Scientist: This site, on a response regulator from an unclassified Pelagicoccus, mixes greasy helical side chains with charged ones. How does a nanobody cover the grease without stranding the charges?

The target sequence, possibly a single domain: MERLNGNRDGEKDTMLEEKSKGRRVLLVEDDKNQRRMCSIAFKLKFPQHEMKAAGTAREALEIAREFRPNVILVDFGLPDMDGCELCGCLRGEAGLSDSIVISLSGRGEPADFRRSENAGFTRHMVKPPDLDLLESWFHD

The starting nanobody, numbered sequentially rather than by an antibody scheme: EVQLVESGGGLVQAGGSLRLFCAASGFTISSDFMAWLRQAPGKRREWVALITTGGKTFYADSVKDRFTISRDNAKNTVSLQMNSLKPEDTAIYFCARIGRGPGTLWGQGTQVTVSS

Colleague: We can compare substitutions against a template, the best design so far. Every structure and binding effect here is computed, not measured.

Scientist: How does P102H with G103S, in CDR3, compare with the start?

Colleague: It is predicted to bind more tightly and becomes the template. H102 gains a backbone hydrogen bond to target K45, while position 103 loses one to target D132. The exchange may help, but the substitutions arrive together.

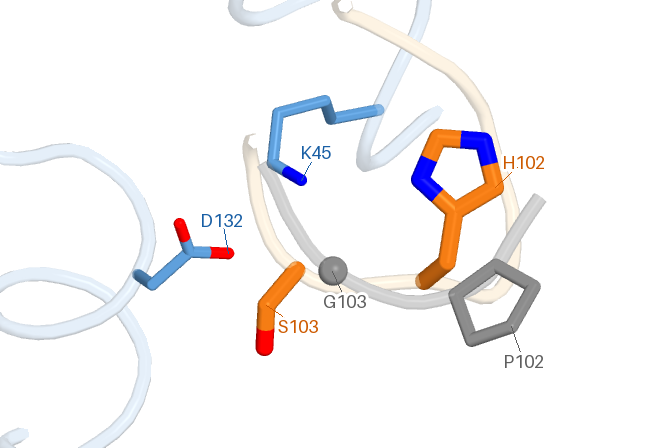
P102H and G103S near K45 and D132, with old side chains gray, new ones orange and target residues blue. In every panel, a dashed line is a polar contact in that particular model; a bond that most other predictions lack is treated as absent in the text.

Scientist: What's the verdict on I98K, also in CDR3?

Colleague: Unfavorable: far weaker predicted binding. I98 rests against target A41 and K45, whereas the lysine variant finds no reliable pose. A positive charge probably suits neither that nonpolar contact nor the neighboring lysine.

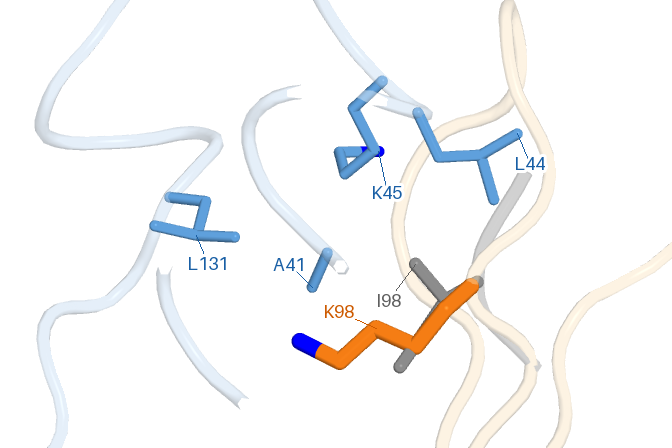
I98K overlaid on the earlier pose, near target A41, L44 and K45.

Scientist: With F58Y in CDR2 and G99V in CDR3, would binding suffer?

Colleague: No, predicted binding improves, making this the template. Y58 covers target R36, M37 and I40 as phenylalanine does, and V99, like glycine, only grazes L44 and K45. Binder I98 now also reaches L44, but neither substitution can claim the credit alone.

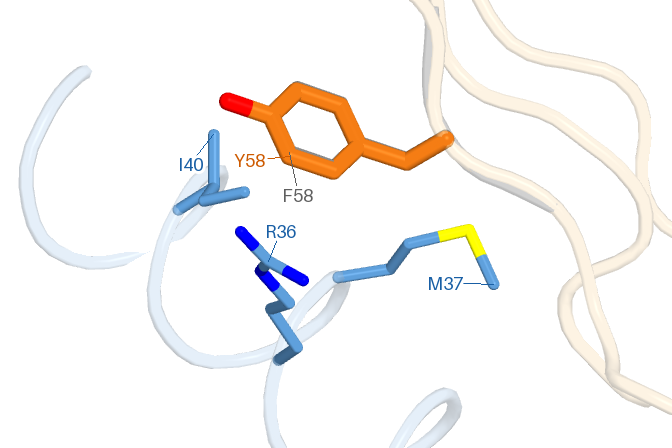
F58Y beside target R36, M37 and I40.

Scientist: How would you judge L50I with Y58T, both in CDR2?

Colleague: Predicted binding drops sharply. I50 keeps leucine's contacts with target M37 and I40, but T58 loses R36 and M37, retaining only I40. Threonine may be too small to replace the ring, though its effect isn't isolated.

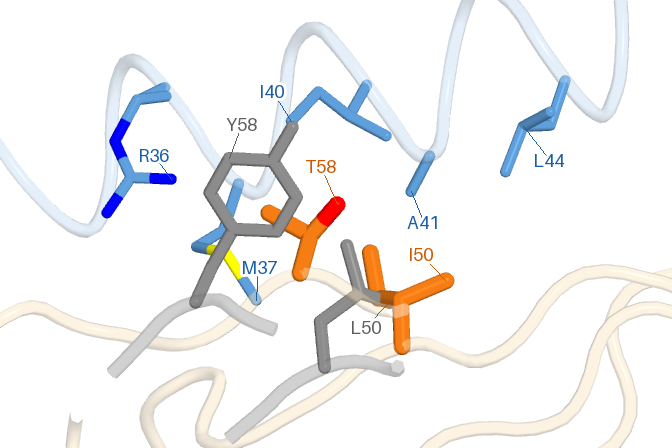
L50I and Y58T beside target R36, M37 and I40.

Scientist: Before I order G101L in CDR3, does it hurt?

Colleague: Yes, badly, by prediction. Glycine only brushes target K45, and leucine makes no lasting contact. Elsewhere, binder F33, L50 and Y58 lose some helix packing, so the loop may need glycine's backbone freedom to seat the nanobody.

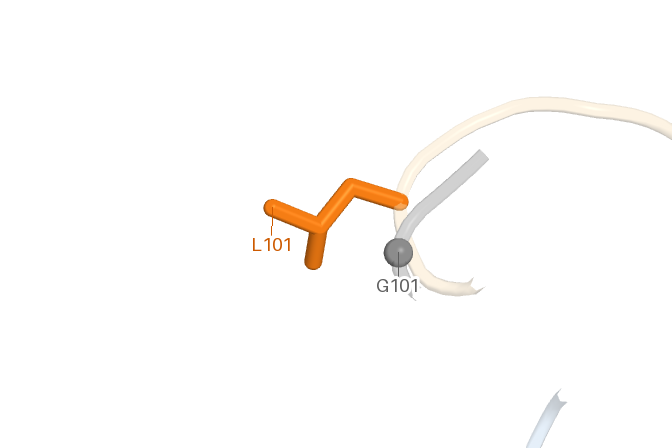
G101L, with no target residue close enough to draw.

Scientist: How does reverting with H102P compare with the template?

Colleague: It is expected to bind far more weakly. Proline keeps the backbone hydrogen bond to target K45, so that bond doesn't explain histidine's advantage. Binder W47, L50 and Y58 lose contacts, suggesting that the rigid ring alters how the nanobody sits.

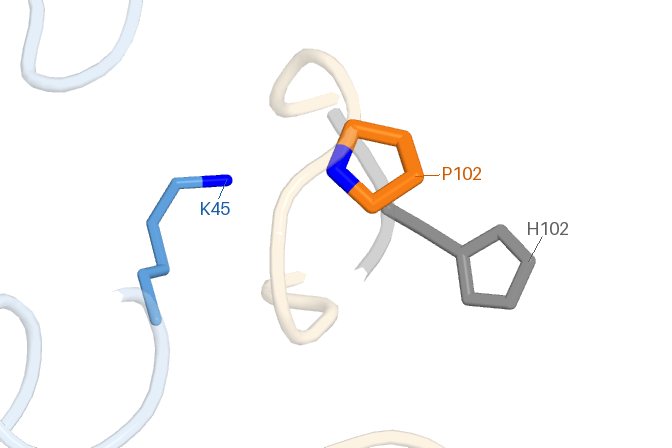
H102P beside target K45.

Scientist: What's the call on Y58I with R100K, the latter in CDR3?

Colleague: Weaker predicted binding. I58 keeps target R36, M37 and I40 and adds N33, while K100 lies against P47 just as arginine does. The contacts don't explain the loss.

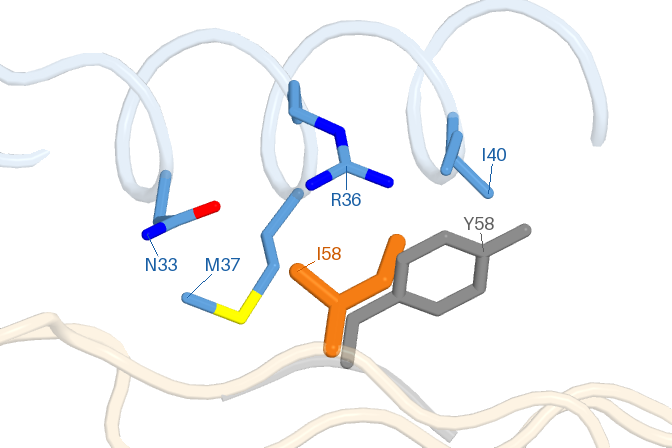
Y58I beside target N33, R36, M37 and I40.

Scientist: Would binding suffer with R100E?

Colleague: Yes, severely, in the prediction. Glutamate still touches target P47, but binder F33 loses I40 and L50 loses M37. Reversing the charge may unsettle the loop and, through it, the helix packing.

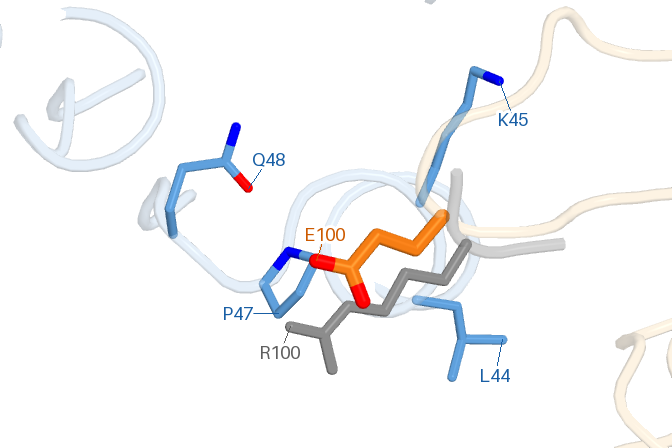
R100E near target K45, P47 and Q48.

Scientist: Your verdict on Y59E in CDR2?

Colleague: Unfavorable; predicted binding falls steeply. Y59 makes a backbone hydrogen bond to target N33, whereas glutamate merely skims N33 and M37. The tyrosine side chain perhaps holds its backbone in position for that bond.

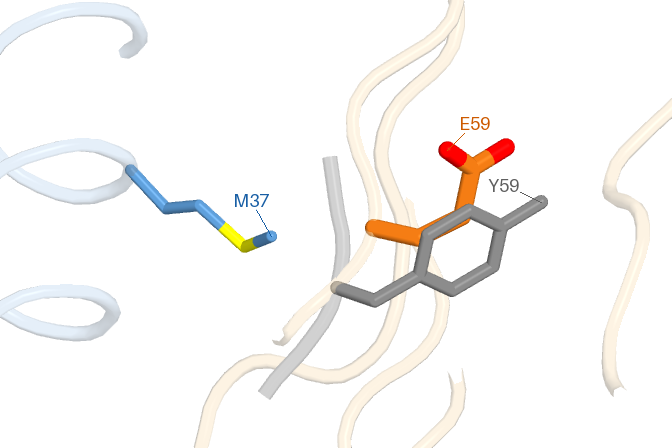
Y59E near target M37.

Scientist: Does L50I with I98L hurt, if I put it on the order sheet?

Colleague: Yes, modelled binding suffers. I50 adds target A41 to its M37 and I40 contacts, but L98 loses L44 and K45 and hardly reaches A41. Both substitutions only rearrange the same atoms, so shape evidently matters in at least one position.

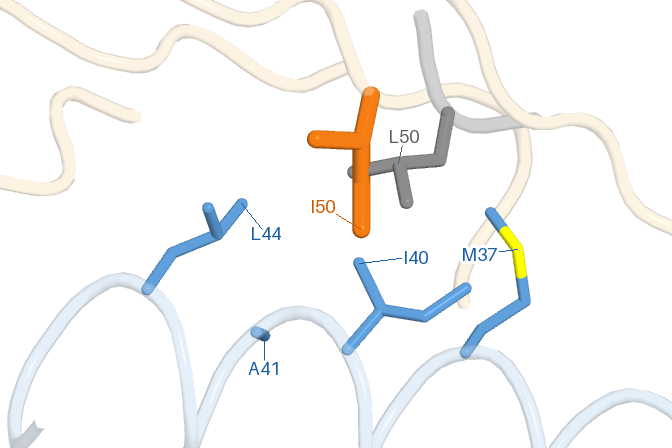
L50I beside target M37, I40 and A41.

Scientist: Describe how G101Q with S103I binds.

Colleague: Far more weakly than the template, by prediction, with no dependable pose. G101 only brushes target K45, and S103 brushes K45 and D132. Bulkier residues may distort the loop, though either could be responsible.

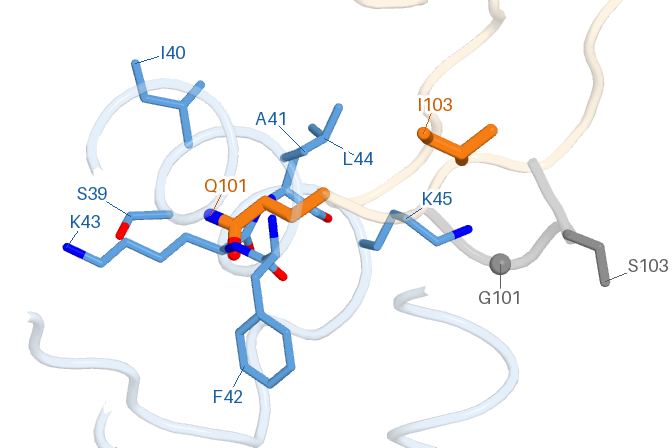
G101Q and S103I overlaid on the earlier pose, near target residues S39 through K45.

Scientist: What's the verdict on R100Y?

Colleague: Much weaker predicted binding. Tyrosine keeps the contact with target P47, yet binder F33 loses I40, Y58 loses R36 and D61 loses its hydrogen bond to N33. Since a neutral ring also fares poorly, added negative charge is unlikely to be the whole explanation at this position.

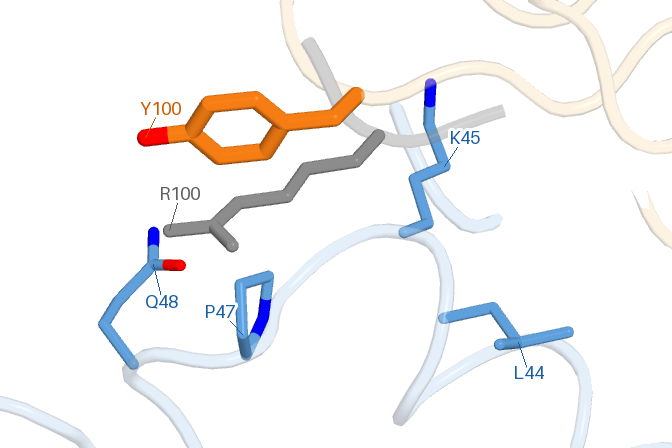
R100Y near target K45, P47 and Q48.

Scientist: Would G101D with T104I, both in CDR3, cost binding?

Colleague: Yes, a great deal, as modelled. D101, like glycine, hardly meets target K45. I104 keeps the backbone bond to D132 and lies against K45 and L131, but lacks threonine's hydroxyl, which hydrogen-bonds to K45 and D132. Losing either that hydroxyl or the glycine could explain it.

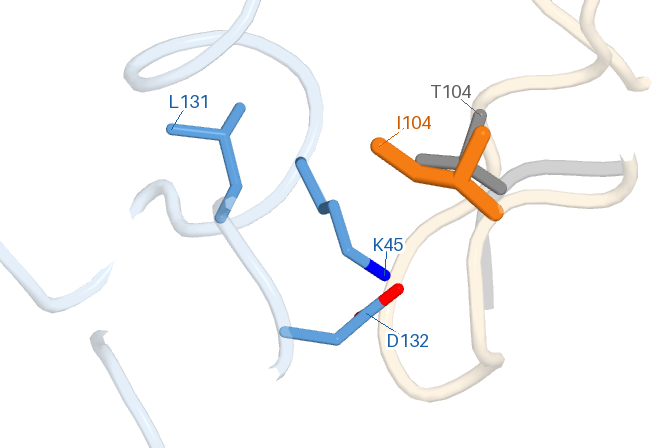
T104I beside target K45, L131 and D132.

Scientist: How do you rate I98L with T104P?

Colleague: Predicted binding goes down. L98 holds target A41 and L44 but loses K45, and P104 gives up all of threonine's hydrogen bonds. Binder H102 loses its K45 bond too. However, S103 now bonds to K45 and D132, and G101 to the L44 backbone, perhaps cushioning the loss.

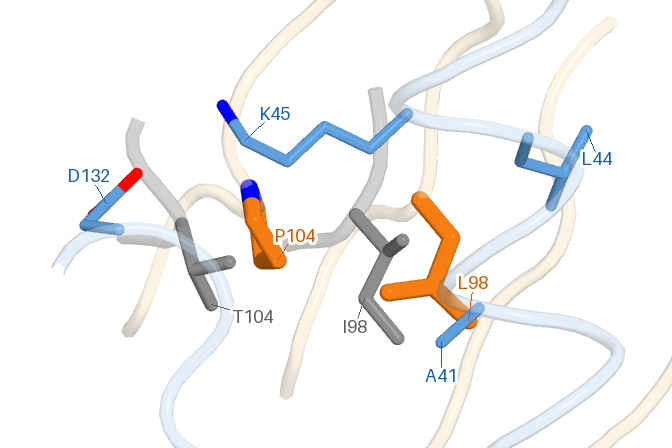
I98L and T104P near target A41, L44, K45 and D132.

Scientist: Before ordering H102R with T104V, should I expect harm?

Colleague: Yes, a large predicted loss. R102 retains the backbone bond to target K45. Valine resembles threonine in shape and keeps the backbone bond to D132, but loses the side-chain bonds to K45 and D132. That points toward the hydroxyl again, although arginine could also be unwelcome near K45.

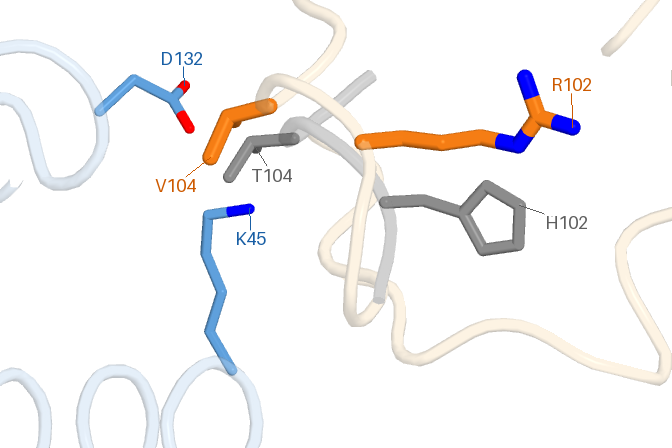
T104V and H102R near target K45 and D132.

Scientist: How does R100P compare with the template?

Colleague: Its predicted binding is far weaker. Proline touches target K45 in place of P47, and the pose moves: binder L50 trades M37 for L44, while F33 and Y58 lose contacts. Proline may bend the loop, and like the other replacements it lacks arginine's long reach and guanidinium group.

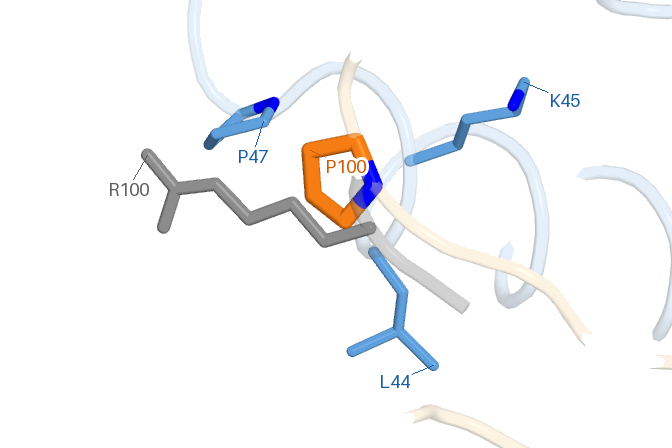
R100P near target L44, K45 and P47.

Scientist: And the verdict on V99A?

Colleague: Favorable: stronger predicted binding, so it becomes the template. Both residues only graze target L44 and K45, leaving the gain unexplained by contacts. An unbranched side chain may let the loop settle more easily.

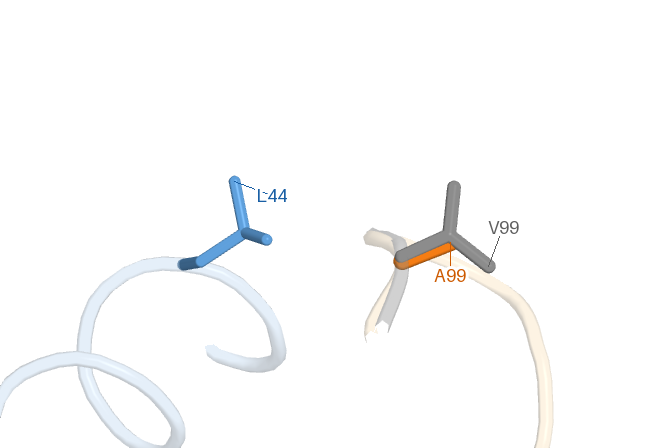
V99A near target L44.

Scientist: Which design is best overall?

Colleague: That one, carrying F58Y, G99A, P102H and G103S. It is predicted to bind far better than the start, with a confidently modelled interface.

Its sequence: EVQLVESGGGLVQAGGSLRLFCAASGFTISSDFMAWLRQAPGKRREWVALITTGGKTYYADSVKDRFTISRDNAKNTVSLQMNSLKPEDTAIYFCARIARGHSTLWGQGTQVTVSS

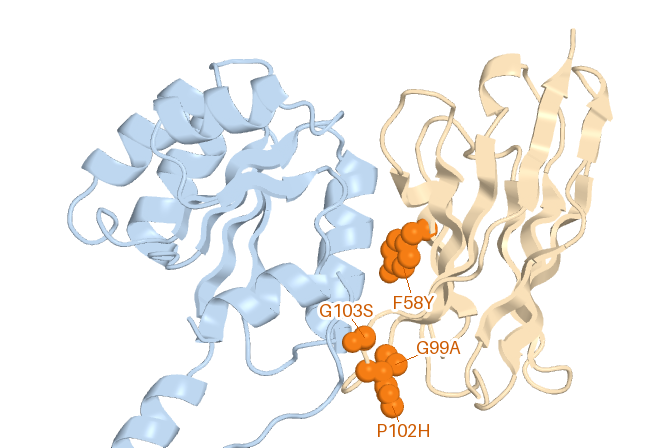
The final complex, target pale blue and binder pale orange, with side chains that differ from the start as orange spheres.

Scientist: So what does this target want from a binder?

Colleague: The predictions favor nonpolar cover over target M37, I40, A41 and L44, supplied by binder F33, W47, L50, Y58 and I98. They lean toward a ring at 58, leucine at 50 and isoleucine at 98, though much of that evidence comes from paired substitutions. Around this patch, binder Y59 and D61 hydrogen-bond to target N33, and T104 offers a hydroxyl to K45 and D132.

In CDR3, they also favor alanine over valine at 99, arginine at 100, glycine at 101 and histidine at 102, even where direct contacts reveal little. They argue against lysine at 98, glutamate at 59, bulk at 101, proline at 100 or 102, and probably any residue at 104 that lacks the hydroxyl.